Side-chain preferences of a minibinder against a Sphingomonas PEP-CTERM domain protein

A phenylalanine set in a loop, directly after an aspartate, was the most distinctive residue of the site examined here on a PEP-CTERM domain protein from Sphingomonas. Around it lay further aromatic, polar and charged residues, spread over loops and strands. All structures and all effects on binding described below were computed, and none was tested in a laboratory.

The target had the sequence: MTKLMSILAGMMLLVPSGSHAATLYAGYAGGNGNDGVMFNLASTSGFLLQSFDIHADFGTFDYRVYHHAGGVDAAIADPAAWTLIGSFDALTTAGEGIGTTLDLTDLLLSAGTHGFYITDGGAFSVRYSNSSEAPGTALASSGPVTLQVGYGADAFGGIVPSRAFNGSVTFAAVPEPAAWAILTIGFGAAGGALRRRRGQAALRAA

The starting design, a minibinder of 76 residues, had the sequence: MVVPEEIKEELKKKARQNKDFAKYKDEDFKFRVAQLPNGDYFLSVKVRNPDEPNEFITWGEYIIRDGKIVEEEIYI

Folding the sequences together gives this model.
Amino acid sequence: MTKLMSILAGMMLLVPSGSHAATLYAGYAGGNGNDGVMFNLASTSGFLLQSFDIHADFGTFDYRVYHHAGGVDAAIADPAAWTLIGSFDALTTAGEGIGTTLDLTDLLLSAGTHGFYITDGGAFSVRYSNSSEAPGTALASSGPVTLQVGYGADAFGGIVPSRAFNGSVTFAAVPEPAAWAILTIGFGAAGGALRRRRGQAALRAA
Amino acid sequence: MVVPEEIKEELKKKARQNKDFAKYKDEDFKFRVAQLPNGDYFLSVKVRNPDEPNEFITWGEYIIRDGKIVEEEIYI
Repeated sequence: MTKLMSILAGMMLLVPSGSHAATLYAGYAGGNGNDGVMFNLASTSGFLLQSFDIHADFGTFDYRVYHHAGGVDAAIADPAAWTLIGSFDALTTAGEGIGTTLDLTDLLLSAGTHGFYITDGGAFSVRYSNSSEAPGTALASSGPVTLQVGYGADAFGGIVPSRAFNGSVTFAAVPEPAAWAILTIGFGAAGGALRRRRGQAALRAA
Repeated sequence: MVVPEEIKEELKKKARQNKDFAKYKDEDFKFRVAQLPNGDYFLSVKVRNPDEPNEFITWGEYIIRDGKIVEEEIYI
């Protein structure tokens, strides 16, 4: 039935009508920095991660964004555990007090804790702030997503605890994903995350 | 296009007047240079954190025009 097929197609096109971009702000207090910052996003529901705005020295740098499902602490001692999710070469930053956008290929993430590492590969351009709170402490929230106090890092090492990410996180809340549905859409388990190009091999590549 | 080396040496000498940085060697400083759209140069000066030797903190930021500091902001 032509009308029934049109109704089904229309119903499928109407499914995420509540998916609007939201922005979690962490501010630009600065004061400290390294070549990278590690932090968690913890979420009570599935979400579509879209971009980071970072706080950086003014200049032109190469940036890499890494992800680890389960959070920073599960990957902090193992550089091979990180999955590359974004590469930004010769990016001119906006400098102090202004966000520089790292626009990712949208990444569908499940509820739970997700670790991120944003690095310039040794140029020491990434700015962040000191925190009096332990890593994992809630820093800021927007809807289901909470940004946590994290770490400064140098080449996947040189770990400095209790550093607060500066910038913002842009994401869309996904109104209907059950954990099973997210895993099905998200390519079932870690396989999809591990297949993001040469992300795992690129951890050692400059 | 380059920030003159004498400016970098002057800024290291100034930083060493602080007791926390008095014995800093050249490797304890980092300089970041970028050219702005109007042709001026941006210079960021970082010093090794005395409490976390794997970390560099921002000392200050400068605008350089015609080989001279024309603006500065000091963070430490």

Each candidate was derived from and compared with the parent sequence, meaning the best design available at that point. Mutations always refer to the binder.

The first candidate carried E55L. In the starting design this loop glutamate hydrogen-bonded to target N32 and Y128, lay against target Y128 and V160, and formed a salt bridge with target R163. The mutation lowered the predicted affinity and was set aside. The variant could not be placed on the target with confidence, so its contacts were unknown. Leucine can supply neither the charge nor the hydrogen bonds of a carboxylate, which was the likely cause.

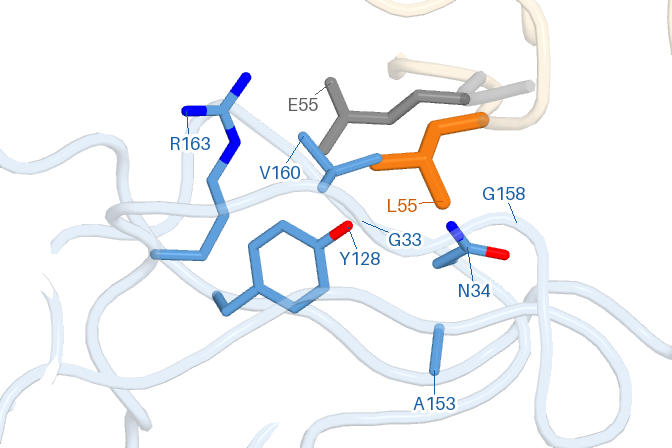
E55L laid onto the earlier design's pose near target Y128, V160 and R163, with the old side chain in gray, the new one in orange and target residues in blue. Here and below, any dashes link polar atoms that lie close in one sampled model; some don't hold up in repeat predictions, and the text doesn't count them.

A34I altered a position in the binder's first strand, where alanine rested against target F58. With this mutation the predicted affinity rose sharply, and the candidate became the parent sequence. Isoleucine met the same ring, and its larger, branched side chain, well suited to a strand, probably covered it more fully. Elsewhere, binder R32 gained a salt bridge with target D57, and binder E61 no longer sat near the like charge of target E96; both may have helped. Binder N54 lost its contact with target G158, and binder Y75 its hydrogen bond to target E96.

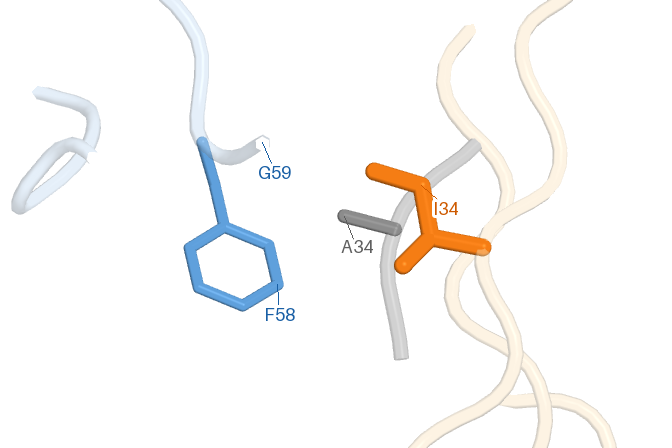
A34I beside target F58 and G59.

The next mutation, N54R, replaced a loop asparagine that reached target N34 through a backbone hydrogen bond. Against the parent sequence, the variant won on predicted affinity and was carried forward. The arginine lay along target G158 and V160 and hydrogen-bonded to the backbone of target I159. Its length apparently allowed it to offer both nonpolar surface and a hydrogen-bond donor to this stretch of the target.

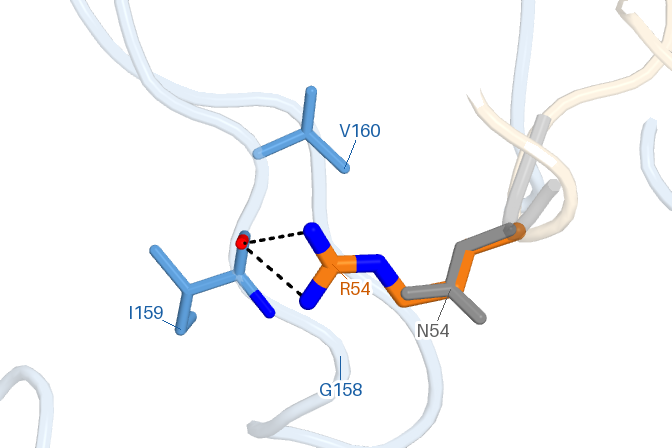
N54R with target G158, I159 and V160.

L36F exchanged a first-strand leucine that also touched target F58. The resulting binder was expected to hold the target less tightly, and leucine was retained. Phenylalanine still contacted target F58, so the contacts alone did not explain the decline. A rigid ring may have fitted this space less well than leucine.

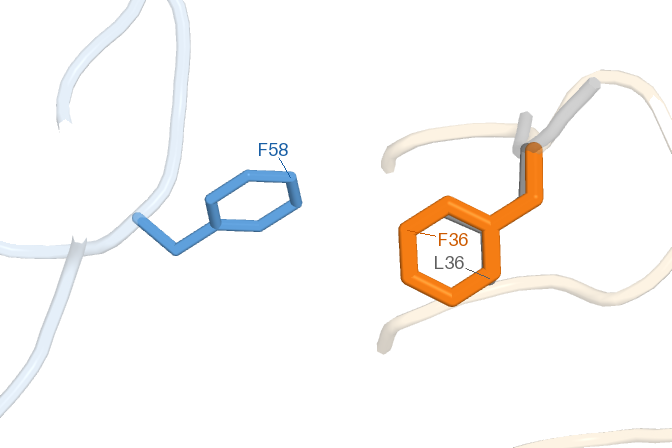
L36F next to target F58.

E55L was then applied to the parent sequence containing A34I and N54R. Here the glutamate packed against target N32, Y128 and V160, with its hydrogen bonds to N32 and Y128 and its salt bridge to R163 intact. The computed verdict was greatly reduced binding, and the mutation was rejected. Once again no reliable binding arrangement emerged. The gains made elsewhere evidently could not replace this polar network.

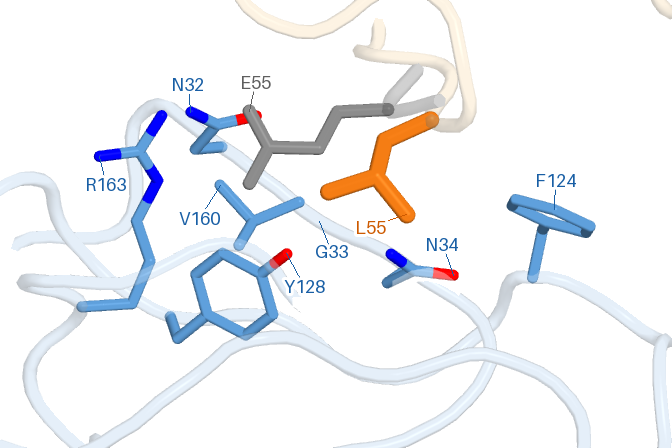
E55L laid onto the earlier design's pose among target N32, Y128, V160 and R163.

F42N changed a phenylalanine of the binder's second strand that lay against target F58. Under this mutation the interface was predicted to become much weaker, and the parent sequence stood. Asparagine remained in contact with target F58, and binder I34 additionally reached target G59. A small polar amide was presumably a poor substitute for a broad nonpolar face beside the target's ring.

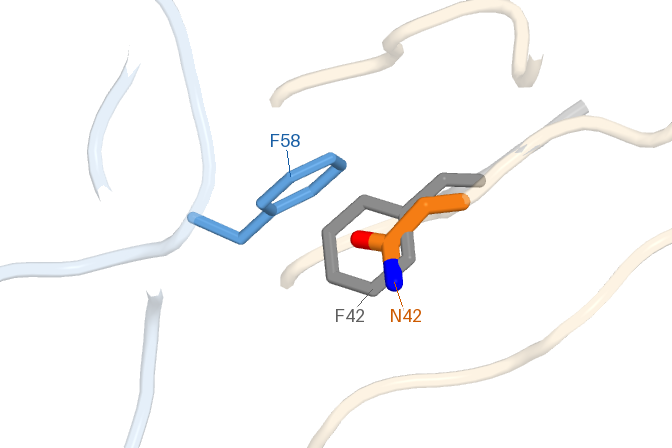
F42N facing target F58.

F42L placed leucine at the same position, again removing the aromatic neighbour of target F58. This change cut the predicted affinity severely and was not kept. Leucine touched target F58, but binder E55 no longer packed against target N32, and the backbone hydrogen bond between binder F56 and target G33 disappeared. Taken with F42N, the result suggested that hydrophobicity was insufficient and that the size or flat shape of phenylalanine mattered.

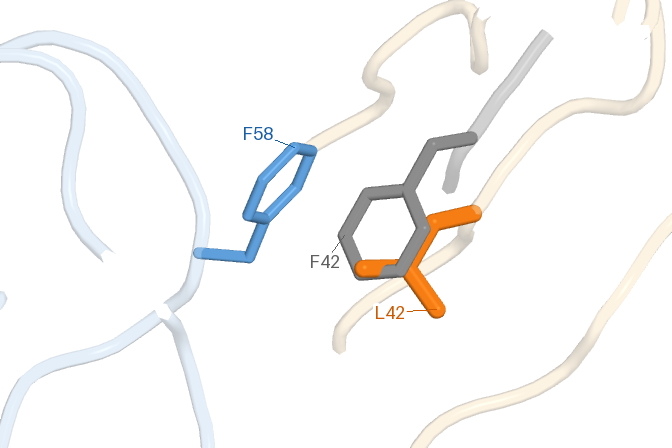
F42L facing target F58.

I57S concerned a third-strand isoleucine that only grazed target G31 and N32. With serine there, the computed affinity fell, so isoleucine stayed. The serine did form a hydrogen bond to the backbone of target G31. That bond may have gained little over bonding to water, while the binder gave up a nonpolar residue that favours strand structure.

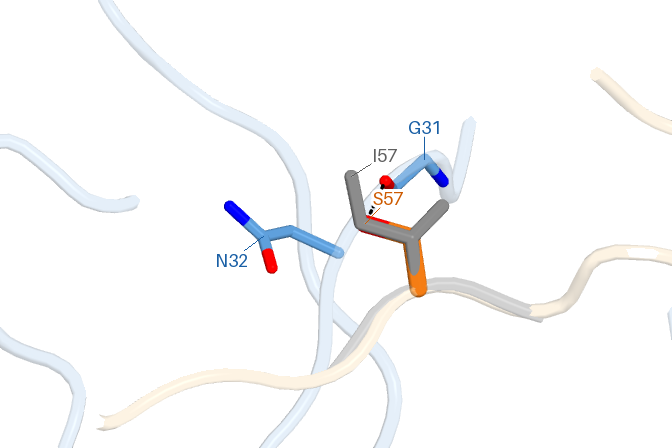
I57S near target G31 and N32, with the old binder laid onto the new pose.

R32V removed a first-strand arginine that formed a salt bridge with target D57, leaned on target F61 and hydrogen-bonded to the backbone of target A123. The variant lost to the parent sequence on predicted affinity and was dropped. Valine contacted target D57 and F58, while binder K30 left the side of target F124 to pair with D57 and bond to the backbones of target A123 and F124. Binder L36 and F42 both came away from target F58. The lysine thus seemed to stand in for the arginine, but at the expense of the hydrophobic packing.

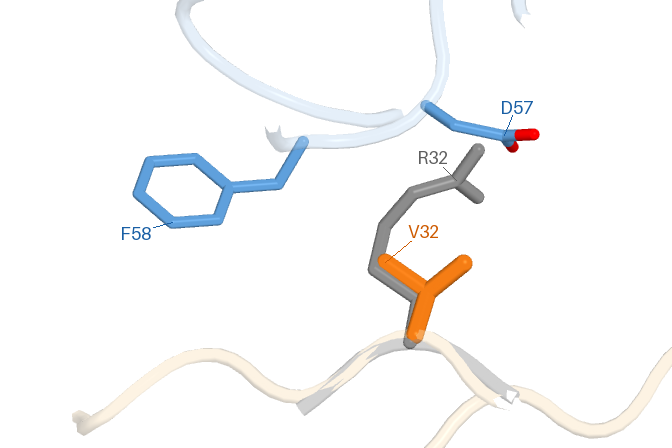
R32V by target D57 and F58, with the old binder laid onto the new pose.

R32Y put tyrosine in place of the same arginine, the partner of target D57, F61 and A123. This binder was expected to bind far less tightly, and arginine was kept. Tyrosine preserved the contact with target F61 and the bond to the A123 backbone, but not the salt bridge. Binder K46 gained packing against target D57, binder R54 and F56 made backbone hydrogen bonds to target N34 and R127 respectively, and binder Y75 left target E96. Both replacements pointed to a need for positive charge at position 32, although the contacts did not make clear why tyrosine fared worse.

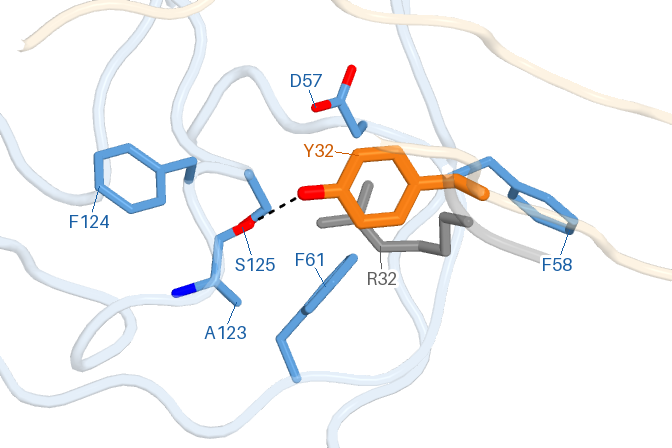
R32Y surrounded by target D57, F58, F61, A123, F124 and S125.

The following candidate combined F56M and Y75L. Binder F56, in the third strand, packed against target F124 and shared a backbone hydrogen bond with target G33, while binder Y75, in a loop, rested on target E96. The predicted verdict was improved binding, and both mutations entered the parent sequence. Methionine and leucine kept those same contacts. Binder K46 packed against target D57 and binder T58 hydrogen-bonded to it, whereas binder K30 lost touch with target F124. The less bulky side chains may have let the surfaces settle together, but neither mutation was tried alone and neither could be given the credit.

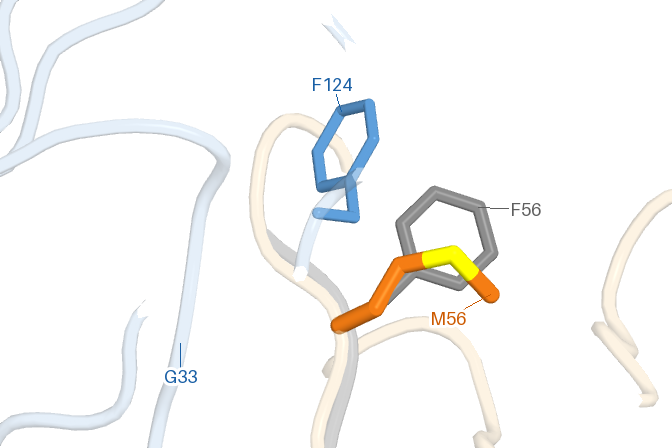
F56M with target G33 and F124.

T58S shortened a third-strand threonine that hydrogen-bonded to target D57 and lay against target R127. The modelled interface became neither appreciably stronger nor weaker, and the parent sequence was unchanged. Serine hydrogen-bonded to both target residues, while binder I57 lost contact with target N32. The shared hydroxyl probably did the useful work.

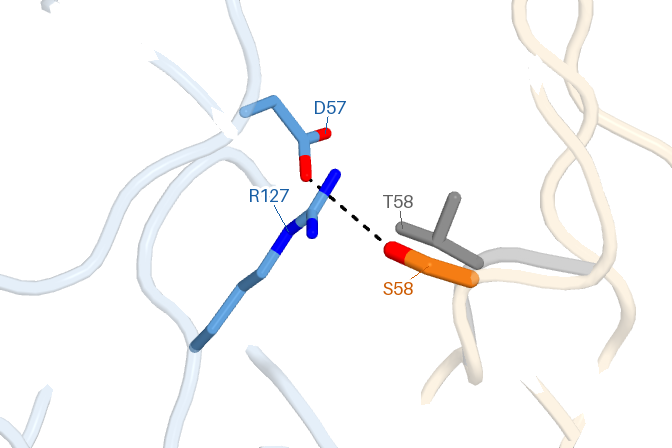
T58S with target D57 and R127.

I76V altered the binder's C-terminal residue, which had no persistent contact with the target. It left the predicted affinity essentially unchanged and was not adopted. Valine likewise stayed clear of the target, consistent with a conservative change outside the interface.

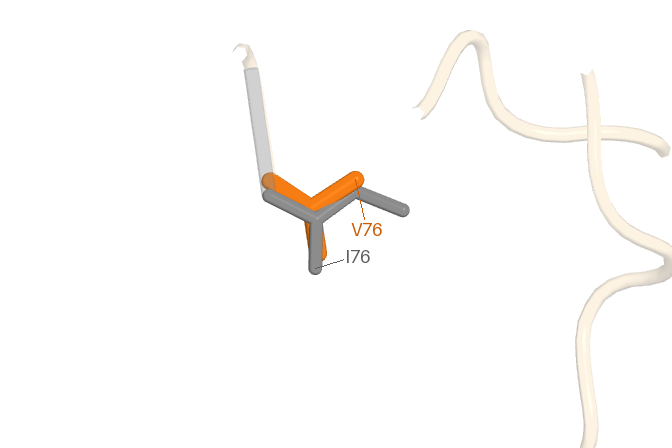
I76V, with no target residue close enough to be drawn.

I34K and W59F were introduced together. Binder I34 packed against target F58, and binder W59, in the third strand, made no lasting target contact. With this pair the predicted affinity fell, and both were discarded. The binder took up a different pose, in which the lysine paired with target D57, bonded to the backbone of target F124, and touched target G33, F124 and the like-charged R127. The new phenylalanine remained away from the target. Replacing a hydrophobic partner of target F58 with a charge was a plausible cause, though an effect of W59F on the binder's fold could not be excluded.

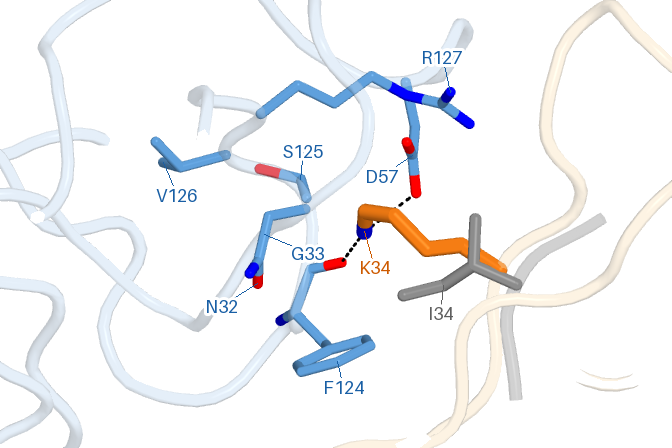
I34K near target G33, D57, F124 and R127, with the old binder laid onto the new pose.

Another candidate joined K23D to T58S. The loop lysine had no regular target contact, and the threonine engaged target D57 and R127 as before. The variant roughly tied with the parent sequence on predicted affinity and did not replace it. The aspartate found no target partner, and serine reproduced its earlier hydrogen bonds, again with binder I57 losing target N32. Since T58S alone had been neutral, the charge reversal appeared to matter little.

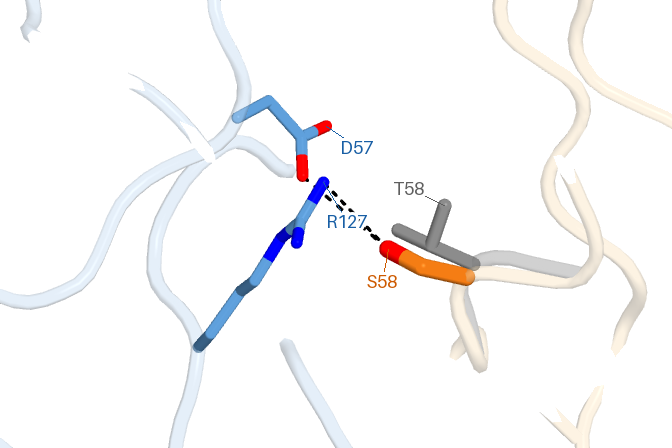
T58S in the double mutant, with target D57 and R127.

K46L replaced a second-strand lysine that packed against target D57 and F124 and formed a salt bridge with D57, close to the like charge of target R127. The binder was expected to bind less tightly as a result, and lysine remained. Leucine only brushed those residues. Binder N49, T58 and the M56 backbone found hydrogen bonds to target N32, E96 and R127 respectively, but binder T58 lost its packing on target R127, binder E61 its salt bridge to that arginine, and binder L75 its contact with target E96. The lysine's reach and pairing with the aspartate apparently outweighed any repulsion from the arginine.

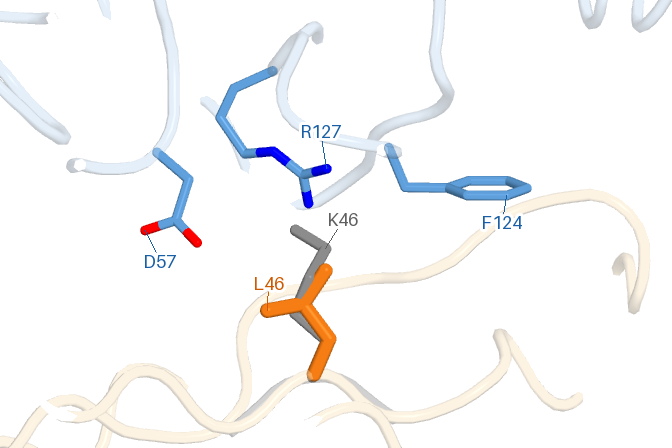
K46L near target D57, F124 and R127.

E61N neutralised a third-strand glutamate that formed a salt bridge with target R127. The computed verdict was largely unchanged binding, and glutamate was retained. Asparagine hydrogen-bonded to target E96, which also gained a salt bridge with binder K46. Binder R32 packed against target D57 and the binder M56 backbone bonded to target R127, while binder T58 lost its contacts with D57 and R127 and binder L75 left E96. These exchanges may have roughly cancelled.

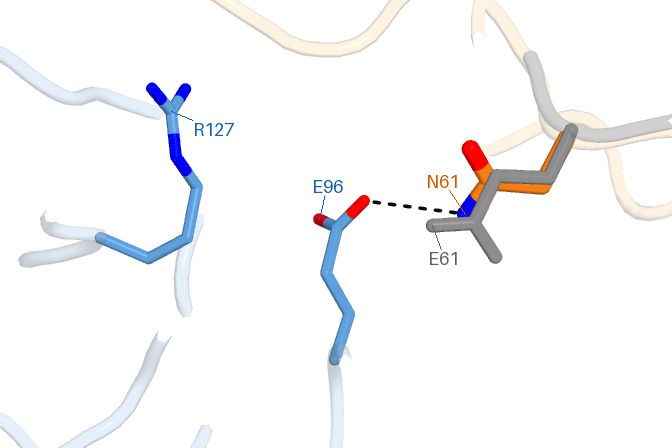
E61N with target E96 and R127.

The best design overall carried A34I, N54R, F56M and Y75L. It was predicted to bind far better than the starting design, with a confidently modelled interface.

Its sequence was: MVVPEEIKEELKKKARQNKDFAKYKDEDFKFRVIQLPNGDYFLSVKVRNPDEPREMITWGEYIIRDGKIVEEEILI

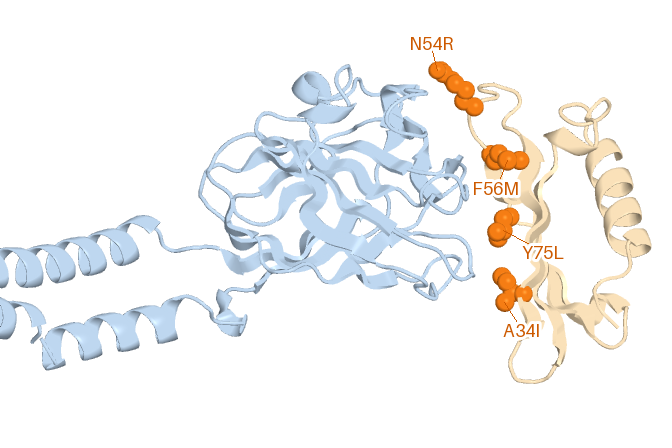
The whole final complex, with the target in pale blue, the binder in pale orange and the side chains that differ from the start as orange spheres.

In sum, the predictions favoured a close-fitting hydrophobic cluster around target F58, built from isoleucine at binder position 34, leucine at 36 and phenylalanine at 42. They favoured long, positively charged side chains at binder positions 32 and 46 for target D57, glutamate at binder position 55 for target N32, Y128 and R163, and arginine at binder position 54 along target G158 and I159. Methionine at binder position 56, against target F124, and leucine at 75, against target E96, were supported only as a pair. Binder position 58 accepted either small hydroxyl residue, and positions 23, 61 and 76 tolerated the changes tried. The models argued against removing the charge at binder positions 32, 46 or 55, shrinking F42, enlarging L36 to a ring, or trading I57 for serine, and, less certainly, against a lysine at position 34.